User: The target is a class IV aminotransferase from Calidithermus, possibly just one domain of it: MTRINGEPVGTPLPESLWHGFFVFTTLRLEAGEPLWLPEHLERLRRHARALGIAFPGFGALEREVEHYRRSRAGLLLRLAVAPEGYASSAPKPG

The starting nanobody, numbered sequentially along its chain, is: QVQLVESGGGLVQAGGSLRLSCAASGSTSGINYMGWYRQAPGKQRDFLAVINSGGGTRYADSVKGRFTISRDNAKNTAYLQMNSLKVEDTAVYYCAALQYLYTISEYWGQGTQVTVSS

Computed backbone of the complex, before any changes:
């Protein structure tokens, strides 16, 4: 499942949208709880700043994490930030 | 570990040029990005330019057209060519690198002083 700027996408977007400049973090969801979330988001913010990329804000990314908690997504969640926006993805629940 | 060493700073008259270098050493595999920043006394550190491993670049609006970032991947070195320098370009210039392996690690140099006199 992949979302771009808070919206689900019908097909996986080609990774060419993130070619060039992006930062990411991968966090674990254990029993629906995102492990180390504040640390992950702060690192993501620092790395986005290091590339001169606007950070979408903690609230936007926290809402993405909450979406996956409710949907009971897989154990790993990737968050990415690029000049074009932000993205989230998780593997299928298995 | 990665170490970054800046060089090329100094005193230059307004309208002049300087070329900064930033050499990365240590465990340098996976350095996907190198960038330049500056900090004037009493101000926040400002982004100037960043270059990826494929040669793609991004610039702050304040330096577009005057500054050029480049890199030599074989030497793990980034360069900042600064032309048409102005007194307001006076600052400590910092190099940074992002290393992409399992996670992203960031590294900073200690900075080099650039002083532009009128």
């Amino acid at each position: 499942m992949t979302r771009i700027n808070g919206e689900p996408v019908g097909t996986p977007l080609p990774e060419s949208l993130w070619h060039g400049f992006f930062v990411f973090t991968t966090l674990r969801l254990e029993a629906g709880e995102p492990l180390w979330l504040p640390e992950h988001l702060e690192r993501l913010r620092r790395h986005a700043r290091a590339l001169g990329i606007a950070f979408p804000g903690f609230g936007a990314l926290e809402r993405e994490v909450e979406h996956y908690r409710r949907s009971r997504a897989g154990l790993l969640l990737r968050l990415a930030v690029a000049p074009e926006g932000y993205a989230s993805s998780a593997p299928k629940p298995g | 570990q990665v170490q970054l060493v800046e060089s090329g700073g100094g005193l230059v008259q307004a309208g002049g040029s300087l070329r900064l270098s930033c050499a990365a050493s240590g465990s340098t595999s996976g350095i996907n990005y190198m960038g330049w920043y500056r900090q004037a006394p009493g101000k926040q550190r400002d982004f100037l330019a960043v270059i990826n491993s494929g040669g793609g670049t991004r610039y702050a609006d304040s330096v577009k057209g005057r500054f050029t970032i480049s890199r030599d991947n074989a030497k793990n070195t980034a360069y900042l060519q600064m032309n048409s320098l102005k007194v307001e370009d006076t600052a400590v210039y910092y190099c940074a690198a992002l290393q992409y392996l399992y996670t992203i690690s960031e590294y900073w140099g200690q900075g080099t002083q650039v002083t532009v006199s009128s």

All structures and binding effects discussed here are computed rather than measured.

What does aspartate in place of the nanobody's Tyr102 do?

Advisor: Predicted binding is about the same. This CDR3 tyrosine only grazes the target's Phe24, as does aspartate, so there is little contact to lose. The starting design remains the reference for comparison.

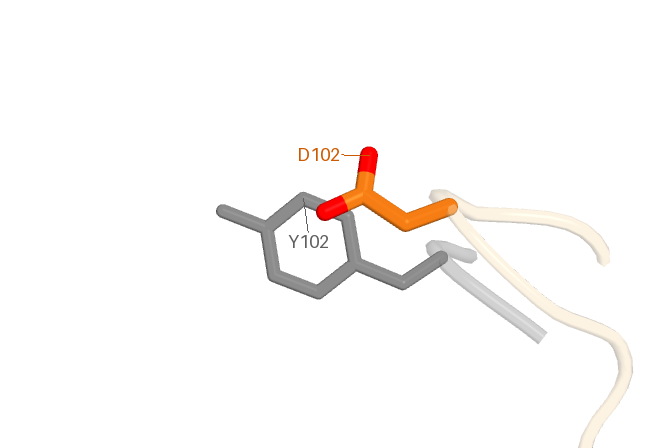
Aspartate in place of Tyr102, with the old side chain gray and the new one orange; target residues, blue in close-ups, are too distant to be drawn here. Throughout, dashed lines are the polar contacts of just the one model drawn; the text goes by what most predictions agree on, which may be fewer bonds.

User: And arginine in place of Tyr33, in CDR1?

Advisor: That gives a large predicted loss. Tyrosine lies against the target's Gly20, Phe21 and Leu51 and hydrogen-bonds to the backbone of Gly20 and Phe22. The arginine design has no reliable modelled pose, but a charge plausibly suits this nonpolar patch poorly.

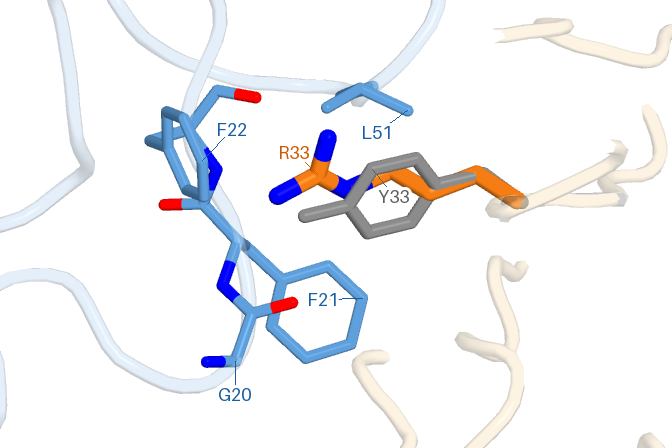
Arginine in place of Tyr33, laid onto the earlier design's pose, with target Gly20, Phe21, Phe22 and Leu51.

User: What about glycine in place of Glu106, in CDR3?

Advisor: It is expected to reduce affinity sharply. Glutamate forms a salt bridge with the target's Arg46 and rests against His47. Glycine has no side chain to do either, which may be why the complex cannot be modelled with confidence.

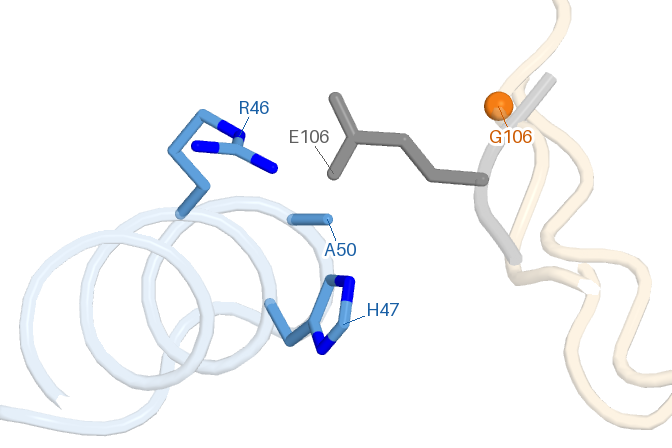
Glycine in place of Glu106, with target Arg46, His47 and Ala50.

User: How does proline in place of Leu98, also in CDR3, fare?

Advisor: It performs about as well as the reference in silico and is not kept. Leucine touches the target's Ala50 and Leu51, whereas proline reaches only Leu51. The nanobody's Tyr100 loses its hold on target Phe22 and Phe24, while its Tyr102 gains contact with target His47, perhaps in compensation.

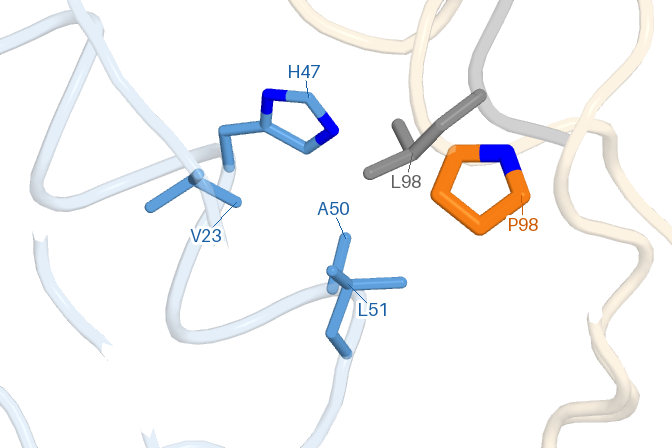
Proline in place of Leu98, with target Val23, His47, Ala50 and Leu51.

User: And phenylalanine in place of Leu98?

Advisor: This design is predicted to bind more tightly and becomes the reference. The ring meets the same target residues, Ala50 and Leu51, and may cover their nonpolar surface more fully. The nanobody's Glu106 also shifts from simply touching target His47 to hydrogen-bonding with it.

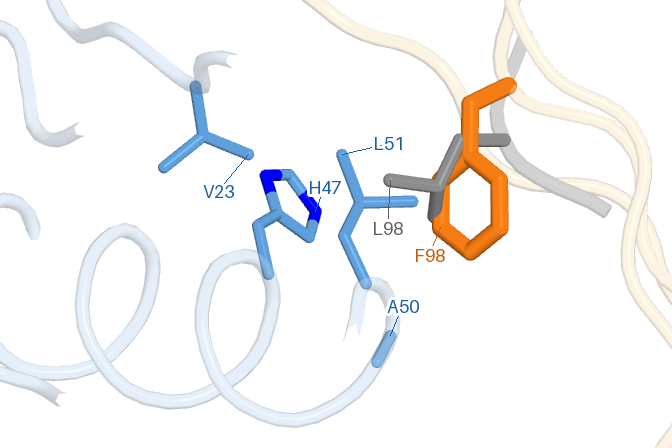
Phenylalanine in place of Leu98, with target Val23, His47, Ala50 and Leu51.

User: With Phe98 carried forward, what does leucine in place of Tyr102 do?

Advisor: Predicted affinity hardly moves, so tyrosine stays. Both side chains merely brush the target's Phe24, apparently leaving leucine little surface to bury.

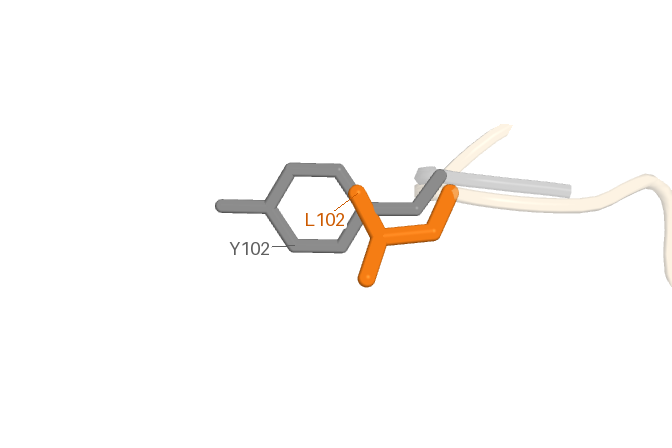
Leucine in place of Tyr102, with no target residue near enough to draw.

User: What about lysine in place of Arg58, in CDR2, with tyrosine in place of Ile104, in CDR3?

Advisor: The pair is predicted to diminish binding greatly, leaving no dependable pose. Arg58 lies along the target's Phe21 and Pro83 and hydrogen-bonds to the Gly52 backbone. Ile104 nestles against target Val23, Phe24 and His47, with a backbone hydrogen bond to Arg43. Lysine lacks arginine's flat guanidinium group and tyrosine may crowd the isoleucine site, so either could be responsible.

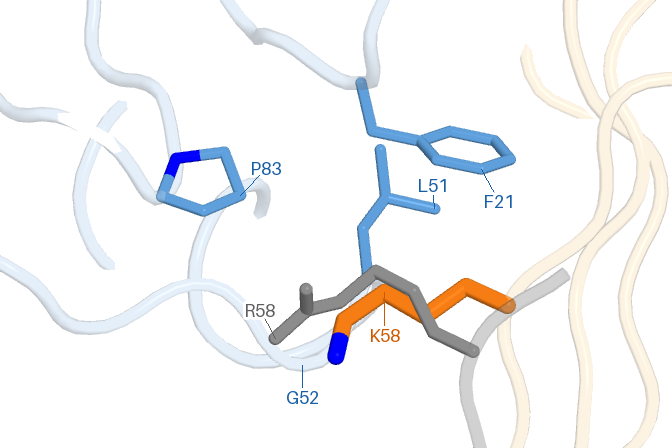
Lysine in place of Arg58, with target Phe21, Leu51, Gly52 and Pro83.

User: And phenylalanine in place of Arg58, with methionine in place of Tyr102?

Advisor: This design badly underperforms in silico, and its placement is uncertain. Phenylalanine cannot donate arginine's hydrogen bond to the target's Gly52. Since position 102 has tolerated substitution so far, position 58 is the likelier cause, though the pair does not isolate it.

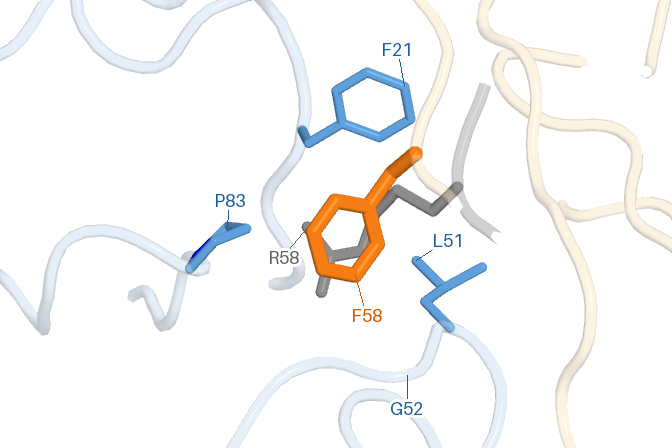
Phenylalanine in place of Arg58, with target Phe21, Leu51, Gly52 and Pro83.

User: What does isoleucine in place of Tyr102 do?

Advisor: No real change in binding is predicted, and the reference stands. Like tyrosine, the branched side chain only skims the target's Phe24 from the edge of the interface.

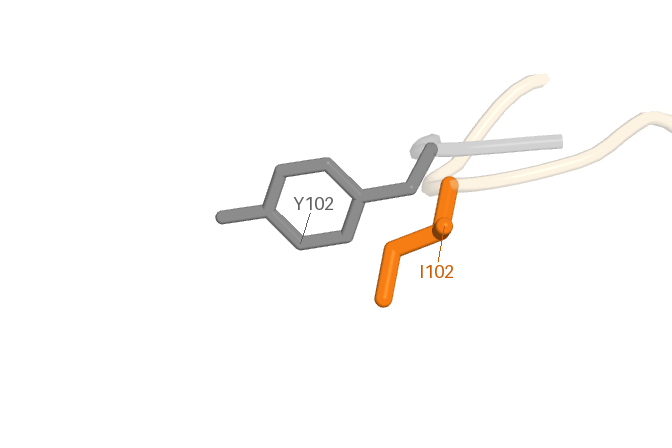
Isoleucine in place of Tyr102, with no target residue within drawing range.

User: How about tryptophan in place of Phe98?

Advisor: It is predicted to bind more weakly. Tryptophan keeps the target's Ala50 and Leu51 and adds His47, but the nanobody's Tyr100 no longer rests on target Phe22, and its Ile104 leaves target Val23. The larger ring seems to gain its contact at its neighbors' expense.

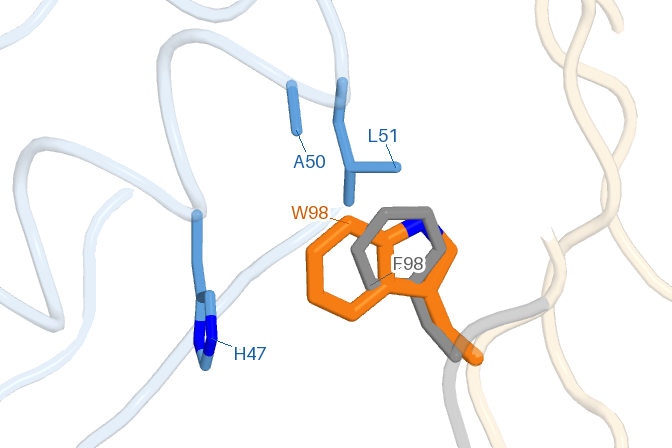
Tryptophan in place of Phe98, with target His47, Ala50 and Leu51.

User: And glutamine in place of Glu106?

Advisor: The predicted loss is large, with no trustworthy pose. Glutamate pairs with the target's Arg46 and hydrogen-bonds to His47. Glutamine is nearly the same shape but neutral, so this result, together with glycine's, suggests that the negative charge matters.

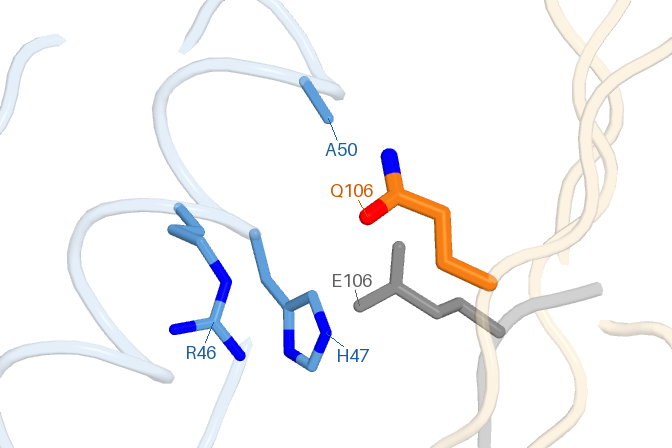
Glutamine in place of Glu106, with target Arg46, His47 and Ala50.

User: What about methionine in place of Ser105, with aspartate in place of Glu106?

Advisor: Together they are expected to enhance affinity, and both enter the reference. The shorter aspartate keeps the salt bridge to the target's Arg46 and the hydrogen bond to His47. Methionine, like serine, only grazes target Arg43. Elsewhere, the nanobody's Arg58 gains a hydrogen bond to the backbone of target Leu51. The complex may settle more snugly, but neither mutation can be credited separately.

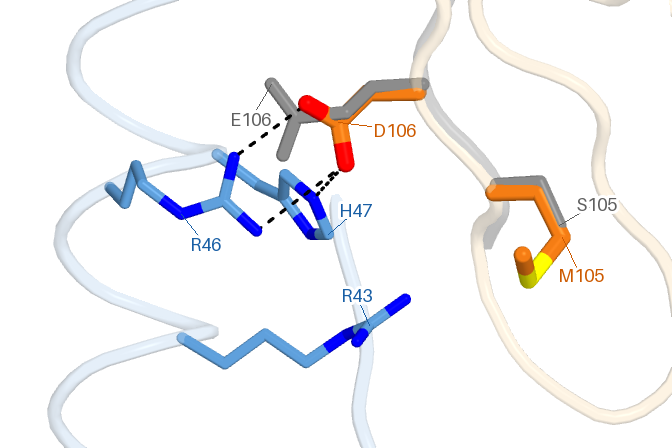
Aspartate in place of Glu106 and methionine in place of Ser105, with target Arg43, Arg46 and His47.

User: On this reference, what does aspartate in place of Tyr102 do?

Advisor: This time it is predicted to diminish binding. Tyrosine lightly touches the target's Phe24 and Thr26, while aspartate makes no lasting contact. The nanobody's Phe98 and Tyr100 pick up contacts with target His47, but Tyr100 loses its hydrogen bond and packing with target Phe22, and Tyr33 loses its bond to target Gly20. A mutation that was neutral earlier seems to unsettle its neighbors in this background.

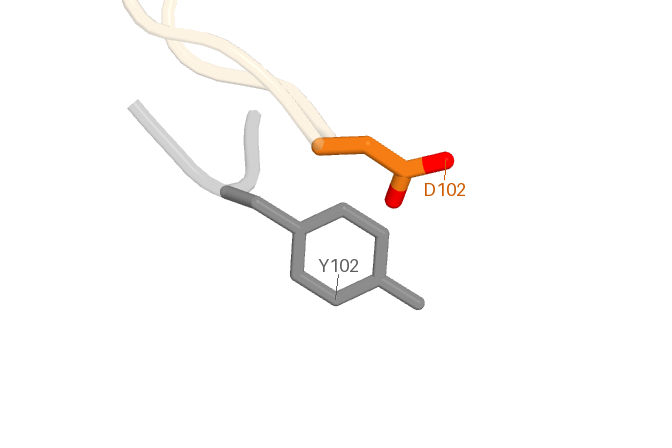
Aspartate in place of Tyr102, with no target residue close enough to show.

User: And arginine in place of Asn52, in CDR2, with aspartate in place of Tyr100, in CDR3?

Advisor: That design is predicted to bind far more weakly. Arginine keeps asparagine's contacts with the target's Gly20 and Phe21 and adds a hydrogen bond to the His19 backbone. Aspartate, however, gives up tyrosine's packing against target Phe22 and Phe24 and its bond to the Phe22 backbone. Hydrogen bonds from the nanobody's Ile104 to target Arg43 and from Asp106 to target His47 also disappear. Removing the aromatic ring is the likelier cause, though the mutations are not separated.

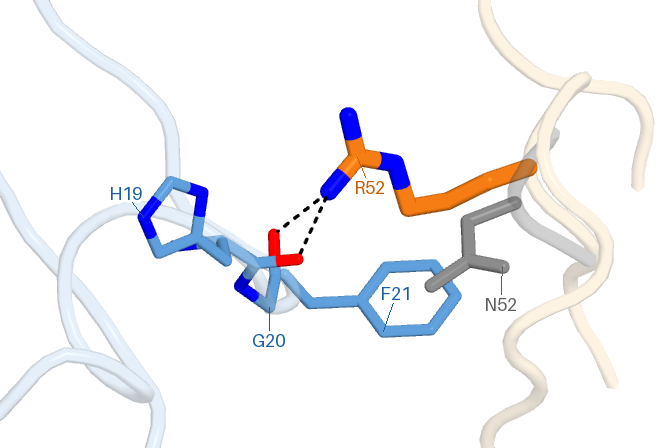
Arginine in place of Asn52, with target His19, Gly20 and Phe21.

User: How does tryptophan in place of Val50, in CDR2, fare?

Advisor: It is expected to reduce affinity greatly. Valine sits against the target's Phe21 and Leu51. No convincing pose emerges with tryptophan, which is probably too bulky for that space.

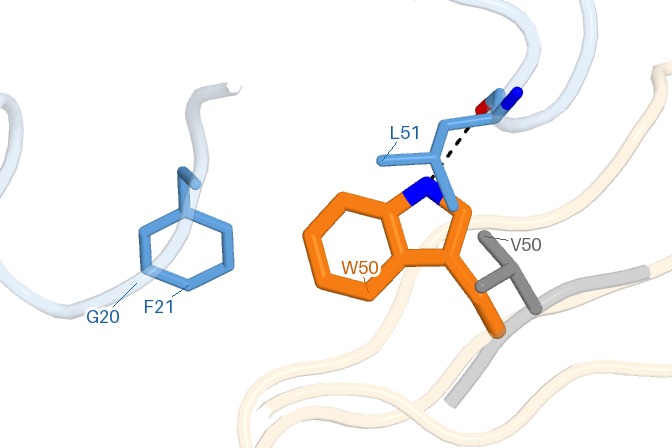
Tryptophan in place of Val50, with target Gly20, Phe21 and Leu51.

User: What about arginine in place of both Gly56 and Thr57, in CDR2?

Advisor: The design roughly matches the reference in silico and is not adopted. Both original residues just brush the target's Phe21, as does Arg57. Arg56 forms a salt bridge with target Glu15 and lies against His19 and Phe21. The nanobody's Asn52 gains a bond to the target's His19 backbone, while its Arg58 loses touch with target Pro83. These added contacts bring no net benefit, perhaps because an exposed salt bridge competes with water.

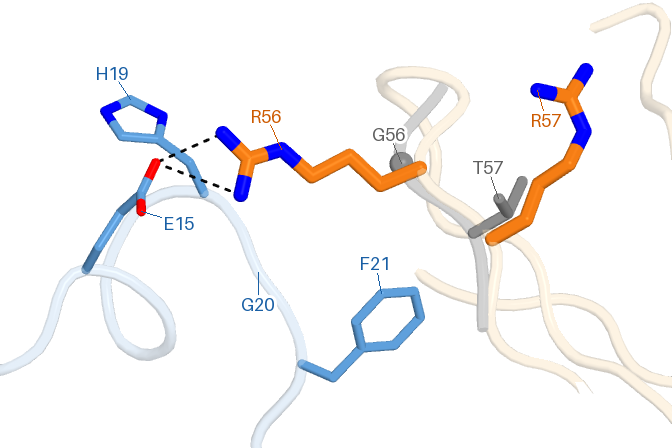
Arginine in place of Gly56 and Thr57, with target Glu15, His19, Gly20 and Phe21.

User: And tyrosine in place of Arg58?

Advisor: Alone, this mutation gives a large predicted loss and no credible pose. Arginine lies along the target's Phe21 and Pro83 while hydrogen-bonding to the backbone of Leu51 and Gly52. A rigid ring with a hydroxyl probably cannot reproduce that arrangement.

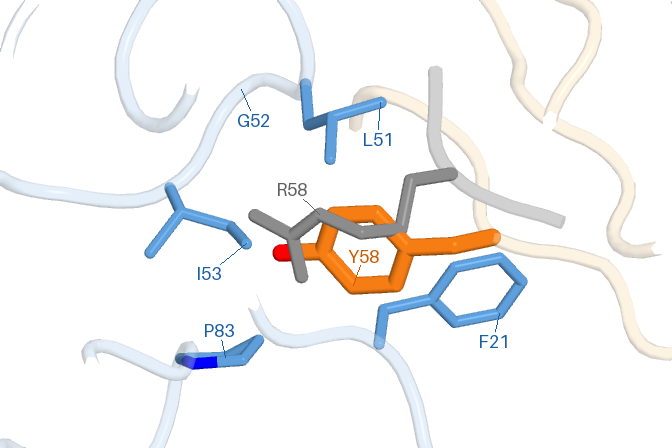
Tyrosine in place of Arg58, with target Phe21, Leu51, Gly52, Ile53 and Pro83.

User: What does valine in place of Tyr33 do?

Advisor: It is predicted to boost binding, and this design becomes the reference. Valine keeps contact with the target's Phe21 and Leu51 but gives up tyrosine's hydrogen bonds to the Gly20 and Phe22 backbone. The contacts alone do not explain the gain. A compact nonpolar side chain may simply fit this patch better, which would also be consistent with arginine's poor result.

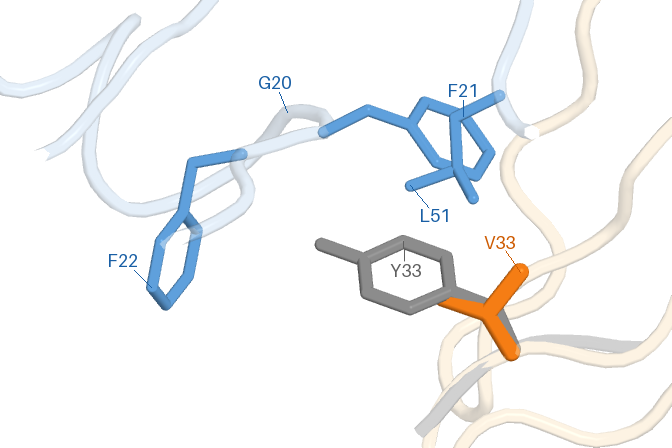
Valine in place of Tyr33, with target Gly20, Phe21, Phe22 and Leu51.

User: And valine in place of Ile51, in CDR2?

Advisor: Predicted binding is essentially unchanged, so isoleucine stays. Either residue has only glancing contact with the target's Phe21, so trimming a methyl group appears to matter little.

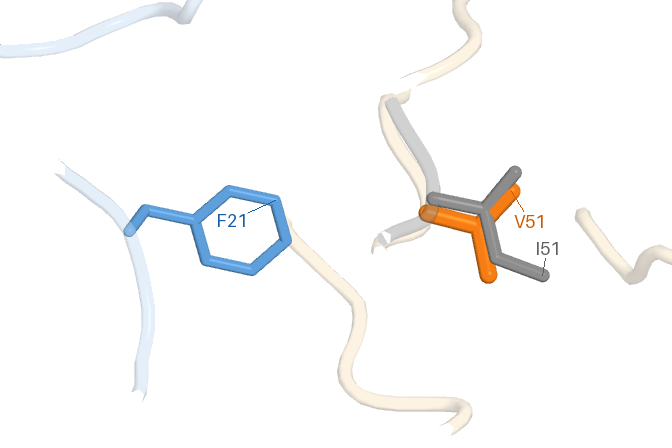
Valine in place of Ile51, with target Phe21.

User: Which design is best overall?

Advisor: The one carrying Val33, Phe98, Met105 and Asp106. It is predicted to bind far more tightly than the starting nanobody, with a confidently modelled interface.

Its sequence is: QVQLVESGGGLVQAGGSLRLSCAASGSTSGINVMGWYRQAPGKQRDFLAVINSGGGTRYADSVKGRFTISRDNAKNTAYLQMNSLKVEDTAVYYCAAFQYLYTIMDYWGQGTQVTVSS

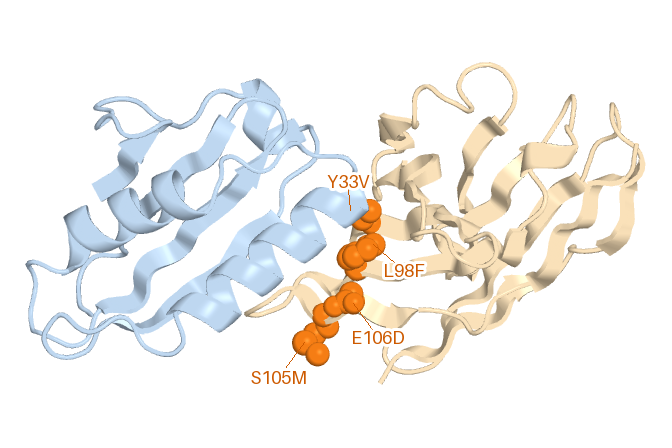
The final complex, with the target pale blue, the nanobody pale orange and the side chains that differ from the start as orange spheres.

User: What does this target want from a binder?

Advisor: The predictions favor well-fitted nonpolar side chains around the target's Phe21, Ala50 and Leu51: compact valines at nanobody positions 33 and 50, and phenylalanine at 98. The nanobody's Tyr100 and Ile104 cover the target's Phe22 to Phe24 stretch, although both were changed only alongside other mutations. Framework Tyr37 and Phe47, never varied, add contacts with the target's Ala50 to Gly52.

Among polar contacts, the predictions favor an acidic residue at nanobody position 106, facing target Arg46 and His47, and arginine at 58, bonding to the backbone of target Leu51 and Gly52. Nanobody positions 51, 56, 57 and 102 offer little predicted gain from the substitutions tried.

They argue against arginine at 33, tryptophan at 50 or 98, a neutral residue at 106, replacing Arg58, and probably aspartate at 100. Aspartate at 102 is also best avoided once Phe98, Met105 and Asp106 are present. On this surface, fit and a well-placed charge appear to matter more than simply adding contacts.